The target was HPr from Bacillota, a small phosphocarrier protein of the bacterial sugar phosphotransferase system. The site was a largely helical surface with neighbouring loops, and the binder was a nanobody (VHH).

Target sequence: MIQAIVEITNNEGLHARPASDFSKTSMKYKSEIKVYKNNEEKAYNPKSILSVMSMGAVKGDVLRIEASGEDEAAAIEGLKTILENCNK

Starting nanobody: EVQLVESGGRLVRTGGSLRLSCAASGDTFSIMGMGWFRQAPGKEREVVAEIYISTFDTWHADFVKGRFTISRDNAKNTVYLQMNSLKPEDTAVYYCAAIETISGNELKLHWGQGTQVTVSS

The predicted pose of the binder on its target:
Amino acid sequence: MIQAIVEITNNEGLHARPASDFSKTSMKYKSEIKVYKNNEEKAYNPKSILSVMSMGAVKGDVLRIEASGEDEAAAIEGLKTILENCNK
Amino acid sequence: EVQLVESGGRLVRTGGSLRLSCAASGDTFSIMGMGWFRQAPGKEREVVAEIYISTFDTWHADFVKGRFTISRDNAKNTVYLQMNSLKPEDTAVYYCAAIETISGNELKLHWGQGTQVTVSS
């Protein structure tokens, strides 16, 4: 299991297009992936676009992504990139 | 606008079965996916299952795998949640949800009003 932490700095947050990209990218990996917002106990499932949209991440939220599995490193790198591009 | 109406929630015994329905109406051509959430009293709302409209691909949360099955009527804008081997832990308000594609790259999440499922011992 490995993790990454990314703060959302985009004024619109993890909105429609980035949320969809995040979910579609998550589905490419075999690893189990969990996302936590602001150190809250609730785990969101990024492979579910409904879960990602329901998370409602906004500017200032800190997301912690955990991945466990054979492609965990690729999963973390891919998802981190999606969130960093959202922040630009 | 998309409107979602759930039905089928009721009291059932542990080990029982129940089928929930969610009918979508309005401008449904832009819906890309539908699914179910549940919320037990004092708990956070959690995703249960979802189905993608164009591909019929499905996803189920691990805590319901083997017991719940999401499906779609080919001729209707209706999705179902077949719930088998029900446990008291499954007691919750079940919400239908849909993802609508709005112009450009915008997505919108729609919610139904919820249907109560109660599983008694």

Residues are numbered sequentially along each chain, without an antibody scheme. The site included target I49, L50, S51, M53 and S54 in a helix, along with loop residues such as A16, K42 and S48. All structures were modelled, and every statement about binding is a prediction from those models rather than a measurement.

The first design, M32F/E50Y, was predicted to destabilize the complex greatly relative to the start. Binder E50 in CDR2 had hydrogen-bonded to target S48 and the backbone of I49 and L50, while M32 in CDR1 only grazed target I49. The variant could not be placed reliably. Tyrosine may have been too bulky to replace the carboxylate, but neither mutation was tested alone.

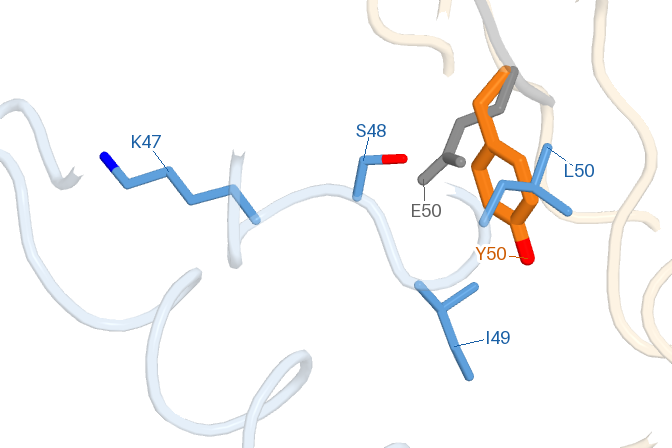
E50Y overlaid on the earlier pose near target K47, S48, I49 and L50, with the old side chain gray, the new one orange and target residues blue. Here and below, any dashes link polar atoms that lie close in one sampled model; a bond that most other predictions lack is treated as absent in the text.

Predicted affinity also fell far below the start with E50Y/Y52R. Besides replacing the glutamate, this design put a charged side chain where binder Y52 had rested against hydrophobic target M27 and I49. No dependable pose emerged, and either change could have contributed.

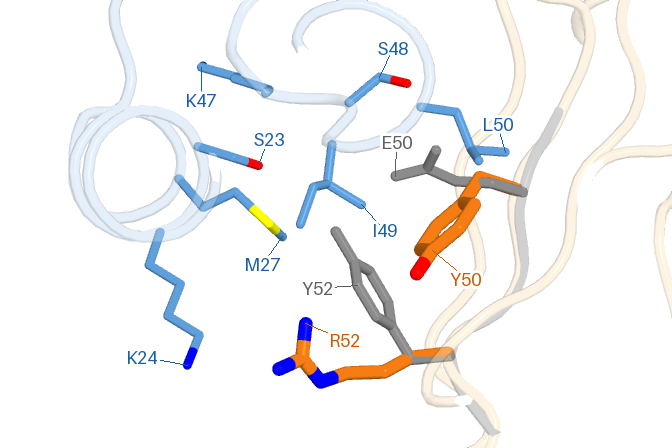
E50Y/Y52R superimposed on the earlier pose, near target M27, S48, I49 and L50.

E106R, in CDR3, was predicted to stabilize the complex. The glutamate had only brushed target A16, whereas arginine lightly reached E12, H15 and A16. Binder L107 gained a backbone-to-backbone hydrogen bond with target H15, and binder D62 no longer lay near the like charge of target E32. A positive charge plausibly suited the neighbourhood of target E12. This became the best design so far.

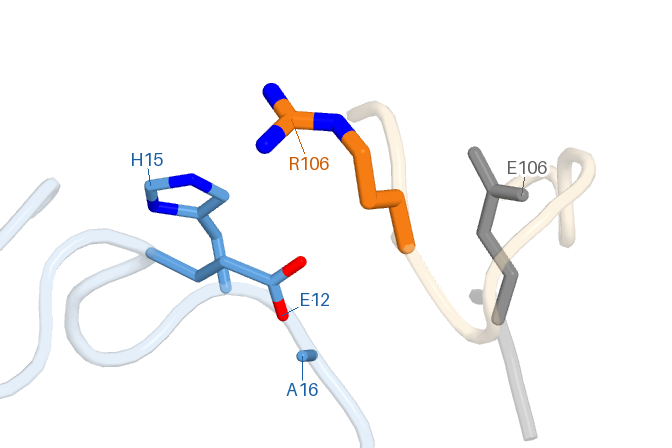
E106R beside target E12, H15 and A16.

Adding E50L to that design sharply lowered predicted affinity. A leucine side chain cannot accept the hydrogen bonds that glutamate received from target S48 and the adjoining backbone. It may have covered those polar groups without satisfying them, although its placement was uncertain.

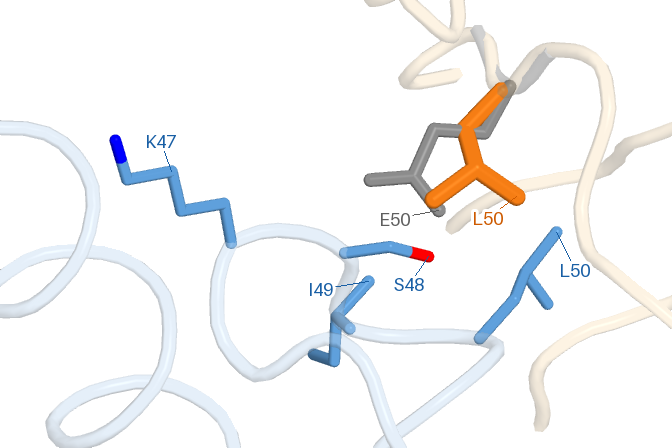
E50L laid over the earlier pose at target S48, I49 and L50.

E50A was likewise predicted to be strongly destabilizing against the best design so far. No reliable pose was found, but alanine is too small for crowding to be a likely cause. On this background, losing the glutamate's hydrogen bonds and packing with nothing in return appeared costly.

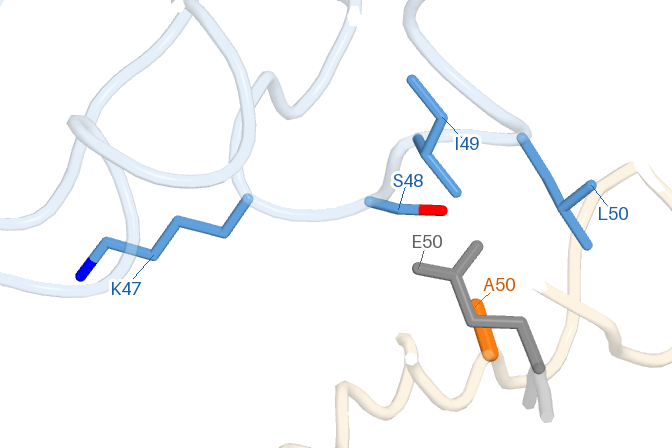
E50A next to target S48, I49 and L50.

With G35S/W59L, predicted affinity dropped steeply. Binder G35 in CDR1 had been just within reach of target L50, and W59 in CDR2 had lain against target N45 and S48. Serine might have crowded the first spot, or leucine left the second poorly covered. Without a trustworthy pose, neither explanation could be checked.

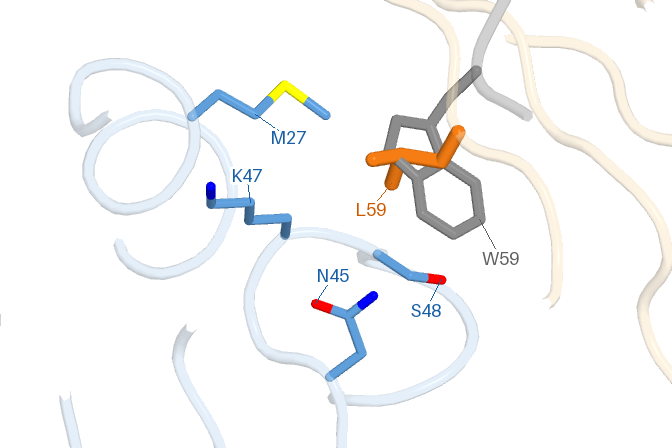
W59L with target M27, N45, K47 and S48.

L109I was predicted to destabilize the complex. This CDR3 leucine had packed against target M53 and S54, and the isoleucine variant had no well-defined pose. The two side chains share size and hydrophobicity, so the position of the branch probably mattered.

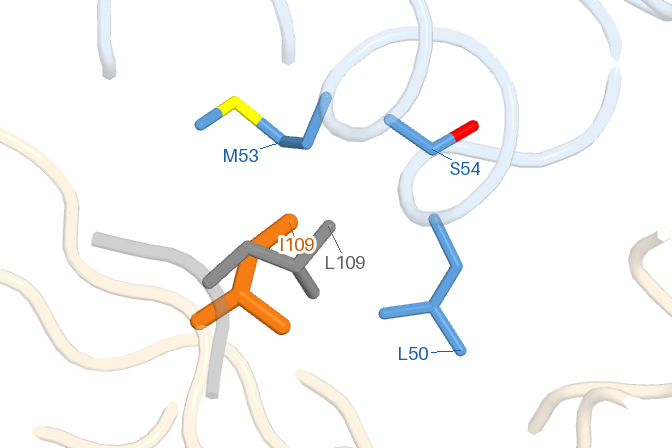
L109I near target L50, M53 and S54.

I99D/N105T brought a large fall in predicted affinity. Binder I99 in CDR3 had sat against target I49, L50 and M53, while N105 had skimmed target A16 and R17. Burying aspartate on a hydrophobic patch was a plausible penalty, though the pose was unresolved and the threonine's share unknown.

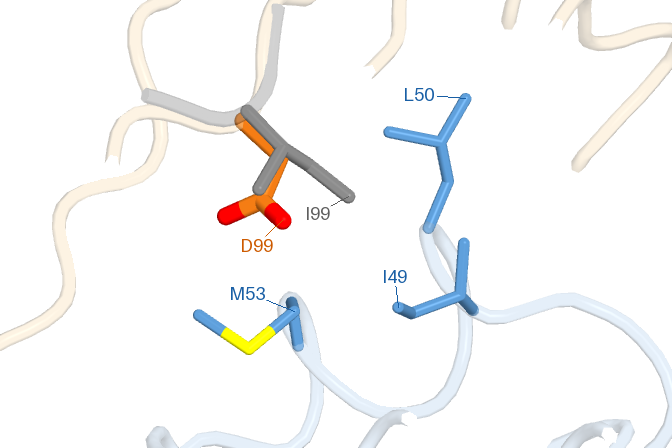
I99D overlaid on the earlier pose beside target I49, L50 and M53.

Predicted affinity fell with I99M/R106D. Methionine kept the same hydrophobic partners as isoleucine. Aspartate at binder 106 lost the light contacts with target E12 and H15, and the backbone bond from binder L107 to target H15 disappeared. That fitted a preference for positive charge at 106, without ruling out a cost from methionine.

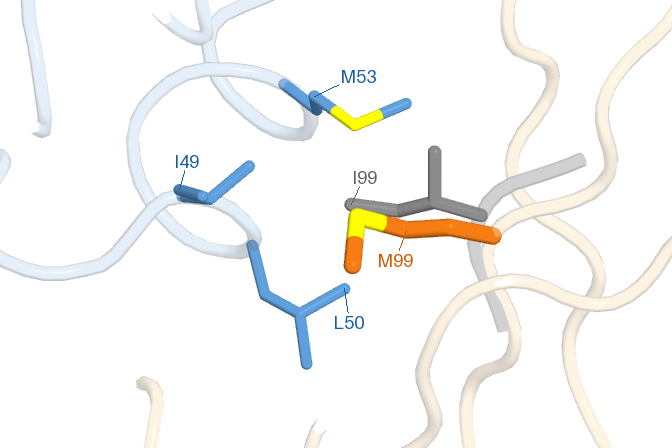
I99M against target I49, L50 and M53.

G33V/E50S raised predicted affinity above the E106R design. Glycine at binder 33 in CDR1 had made no lasting contact, but valine packed against target I49 and L50. Serine still touched target L50 while giving up the glutamate's hydrogen bonds. Binder W59 also gained target K47, and Y52 lost its packing on target I49. The valine's packing may have outweighed the lost bonds, and glutamate was evidently replaceable in this setting. Both mutations were carried forward.

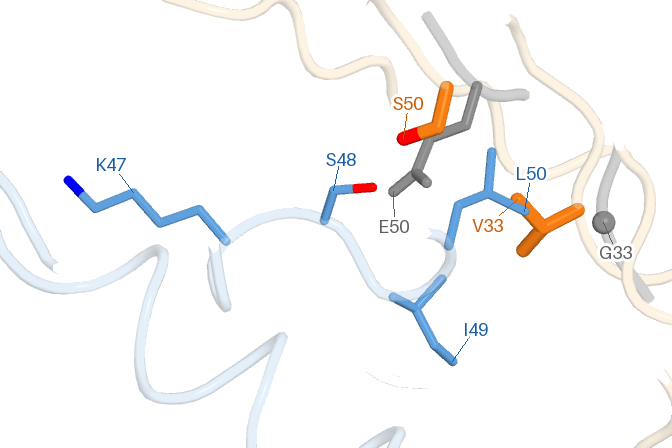
G33V/E50S with target K47, S48, I49 and L50.

V33L/W59M was predicted to destabilize that complex. Leucine retained the valine's partners, methionine traded target N45 for M27 while keeping K47 and S48, and binder V47 gained target L50. These contacts did not clearly explain the decline, though a poorer leucine fit or loss of the broad indole ring was possible.

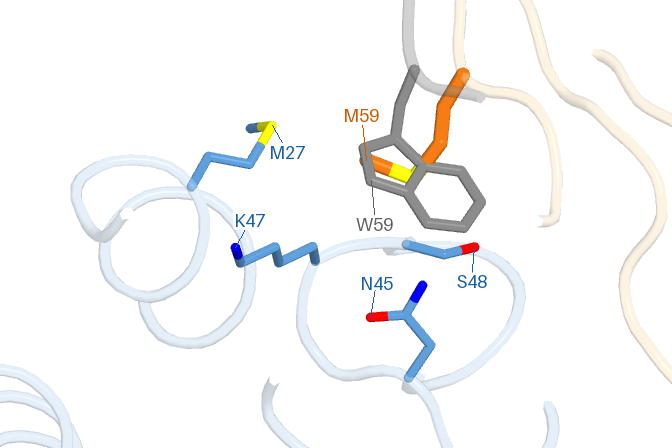
W59M beside target M27, N45, K47 and S48.

With S50E/Y52F, predicted affinity rose. Glutamate restored the hydrogen bonds to target S48 and the backbone of I49 and L50, now alongside binder V33. Phenylalanine packed against target I49, where tyrosine had made only glancing contact with S23, K24 and I49, and binder W59 gained target M27. Both polar anchoring and hydrophobic packing may have helped. This became the best design so far.

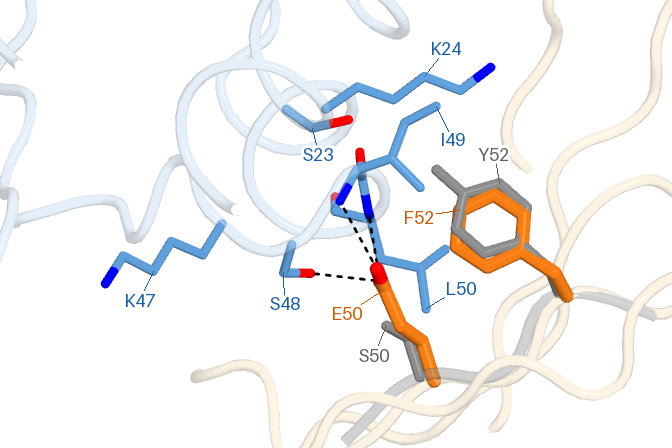
S50E/Y52F near target S23, K24, S48, I49 and L50.

L109R was predicted to destabilize the complex severely. Leucine's packing on target M53 and S54 gave way to faint contacts with those residues and L50. Binder F52 lost its packing on target I49, as did W111 on target S54, and binder D62 again approached target E32. A long, charged side chain here seemed to unsettle the wider interface.

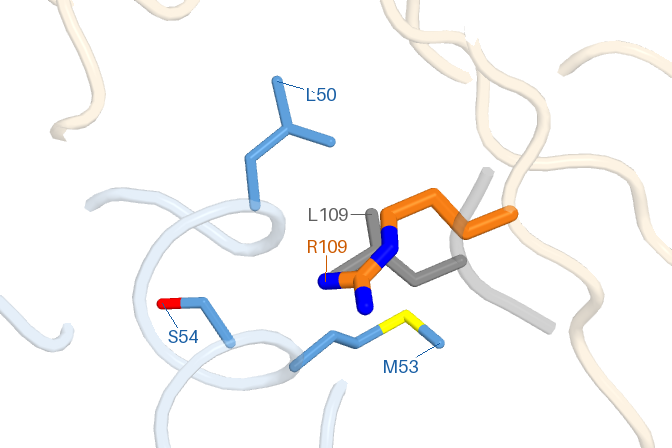
L109R with target L50, M53 and S54.

I99V/N105Y lowered predicted affinity. The shorter valine only grazed target L50 and M53, where isoleucine had packed against both and I49. Tyrosine at binder 105 lost the backbone hydrogen bond with target R17, perhaps through a shift in the loop. Either loss could have accounted for the result.

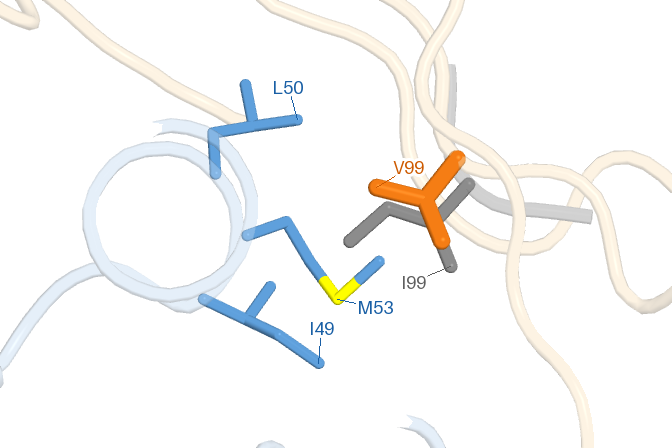
I99V facing target I49, L50 and M53.

G35V/K108R sent predicted affinity far below the best design so far. Binder G35 and K108 had made only marginal contact with target L50 and M53, respectively, and the variant gave no credible pose. Valine may not have fitted in the glycine's space, but its effect was not isolated.

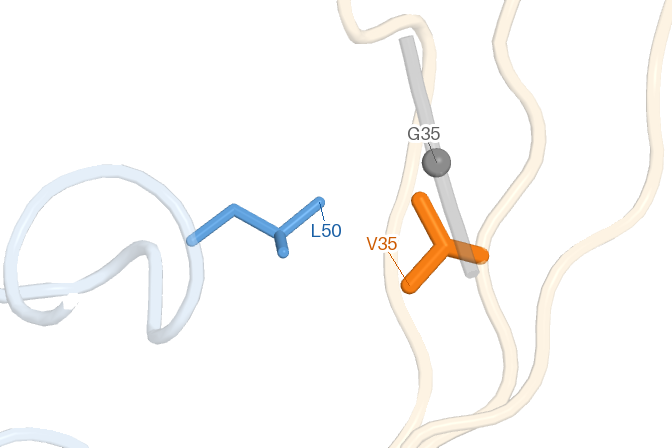
G35V next to target L50.

A large destabilization was also predicted for G35I/W59Y. It added bulk near target L50 and replaced a tryptophan that had spanned target M27, N45, K47 and S48. The pose was again uncertain. Every replacement of binder G35 fared badly, suggesting limited room, although each came with another mutation.

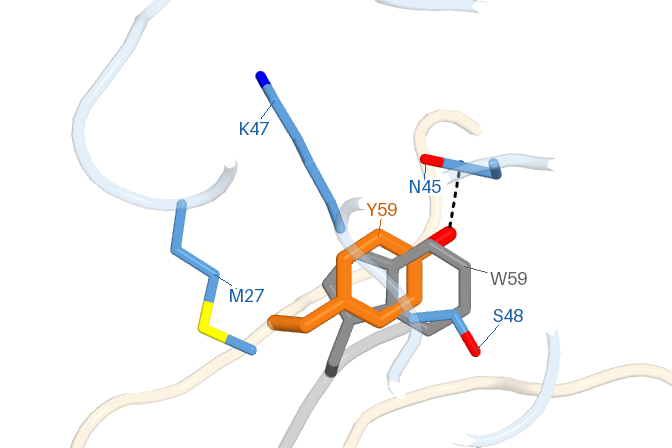
W59Y among target M27, N45, K47 and S48.

The best design overall carried G33V/Y52F/E106R and had the starting glutamate at binder 50. Its predicted affinity was far above the start's, and its interface was modelled with moderate confidence.

Final nanobody: EVQLVESGGRLVRTGGSLRLSCAASGDTFSIMVMGWFRQAPGKEREVVAEIFISTFDTWHADFVKGRFTISRDNAKNTVYLQMNSLKPEDTAVYYCAAIETISGNRLKLHWGQGTQVTVSS

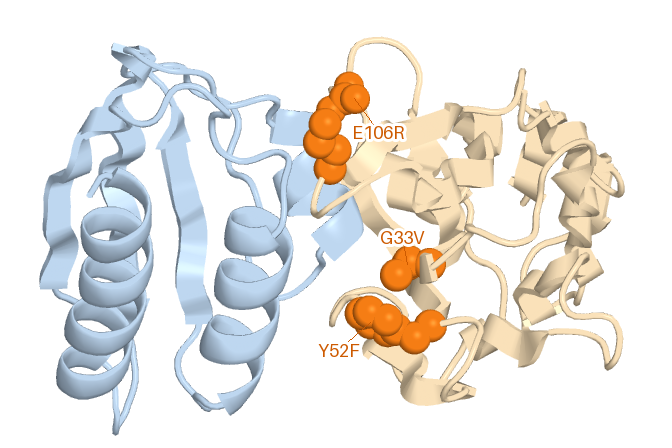
The whole final complex, with the target pale blue, the binder pale orange and the side chains of G33V/Y52F/E106R as orange spheres.

Overall, the predictions favored well-fitted hydrophobic side chains around target I49, L50 and M53: valine at binder 33, phenylalanine at 52, isoleucine at 99 and leucine at 109, supported by framework F37 and W111. Beside that patch, they favored glutamate at binder 50 to hydrogen-bond with target S48 and the adjoining backbone, though serine was tolerated alongside V33. The preferred design also had tryptophan at binder 59 across the target's N45–S48 loop, arginine at 106 near target E12, and a CDR3 backbone hydrogen bond to target R17.

The clearest changes to avoid were leucine or alanine at binder 50 and isoleucine or arginine at 109. Less certainly, because the mutations came in pairs, the predictions disfavored tyrosine at 50, any side chain at 35, charged or shorter residues at 99, and replacement of W59.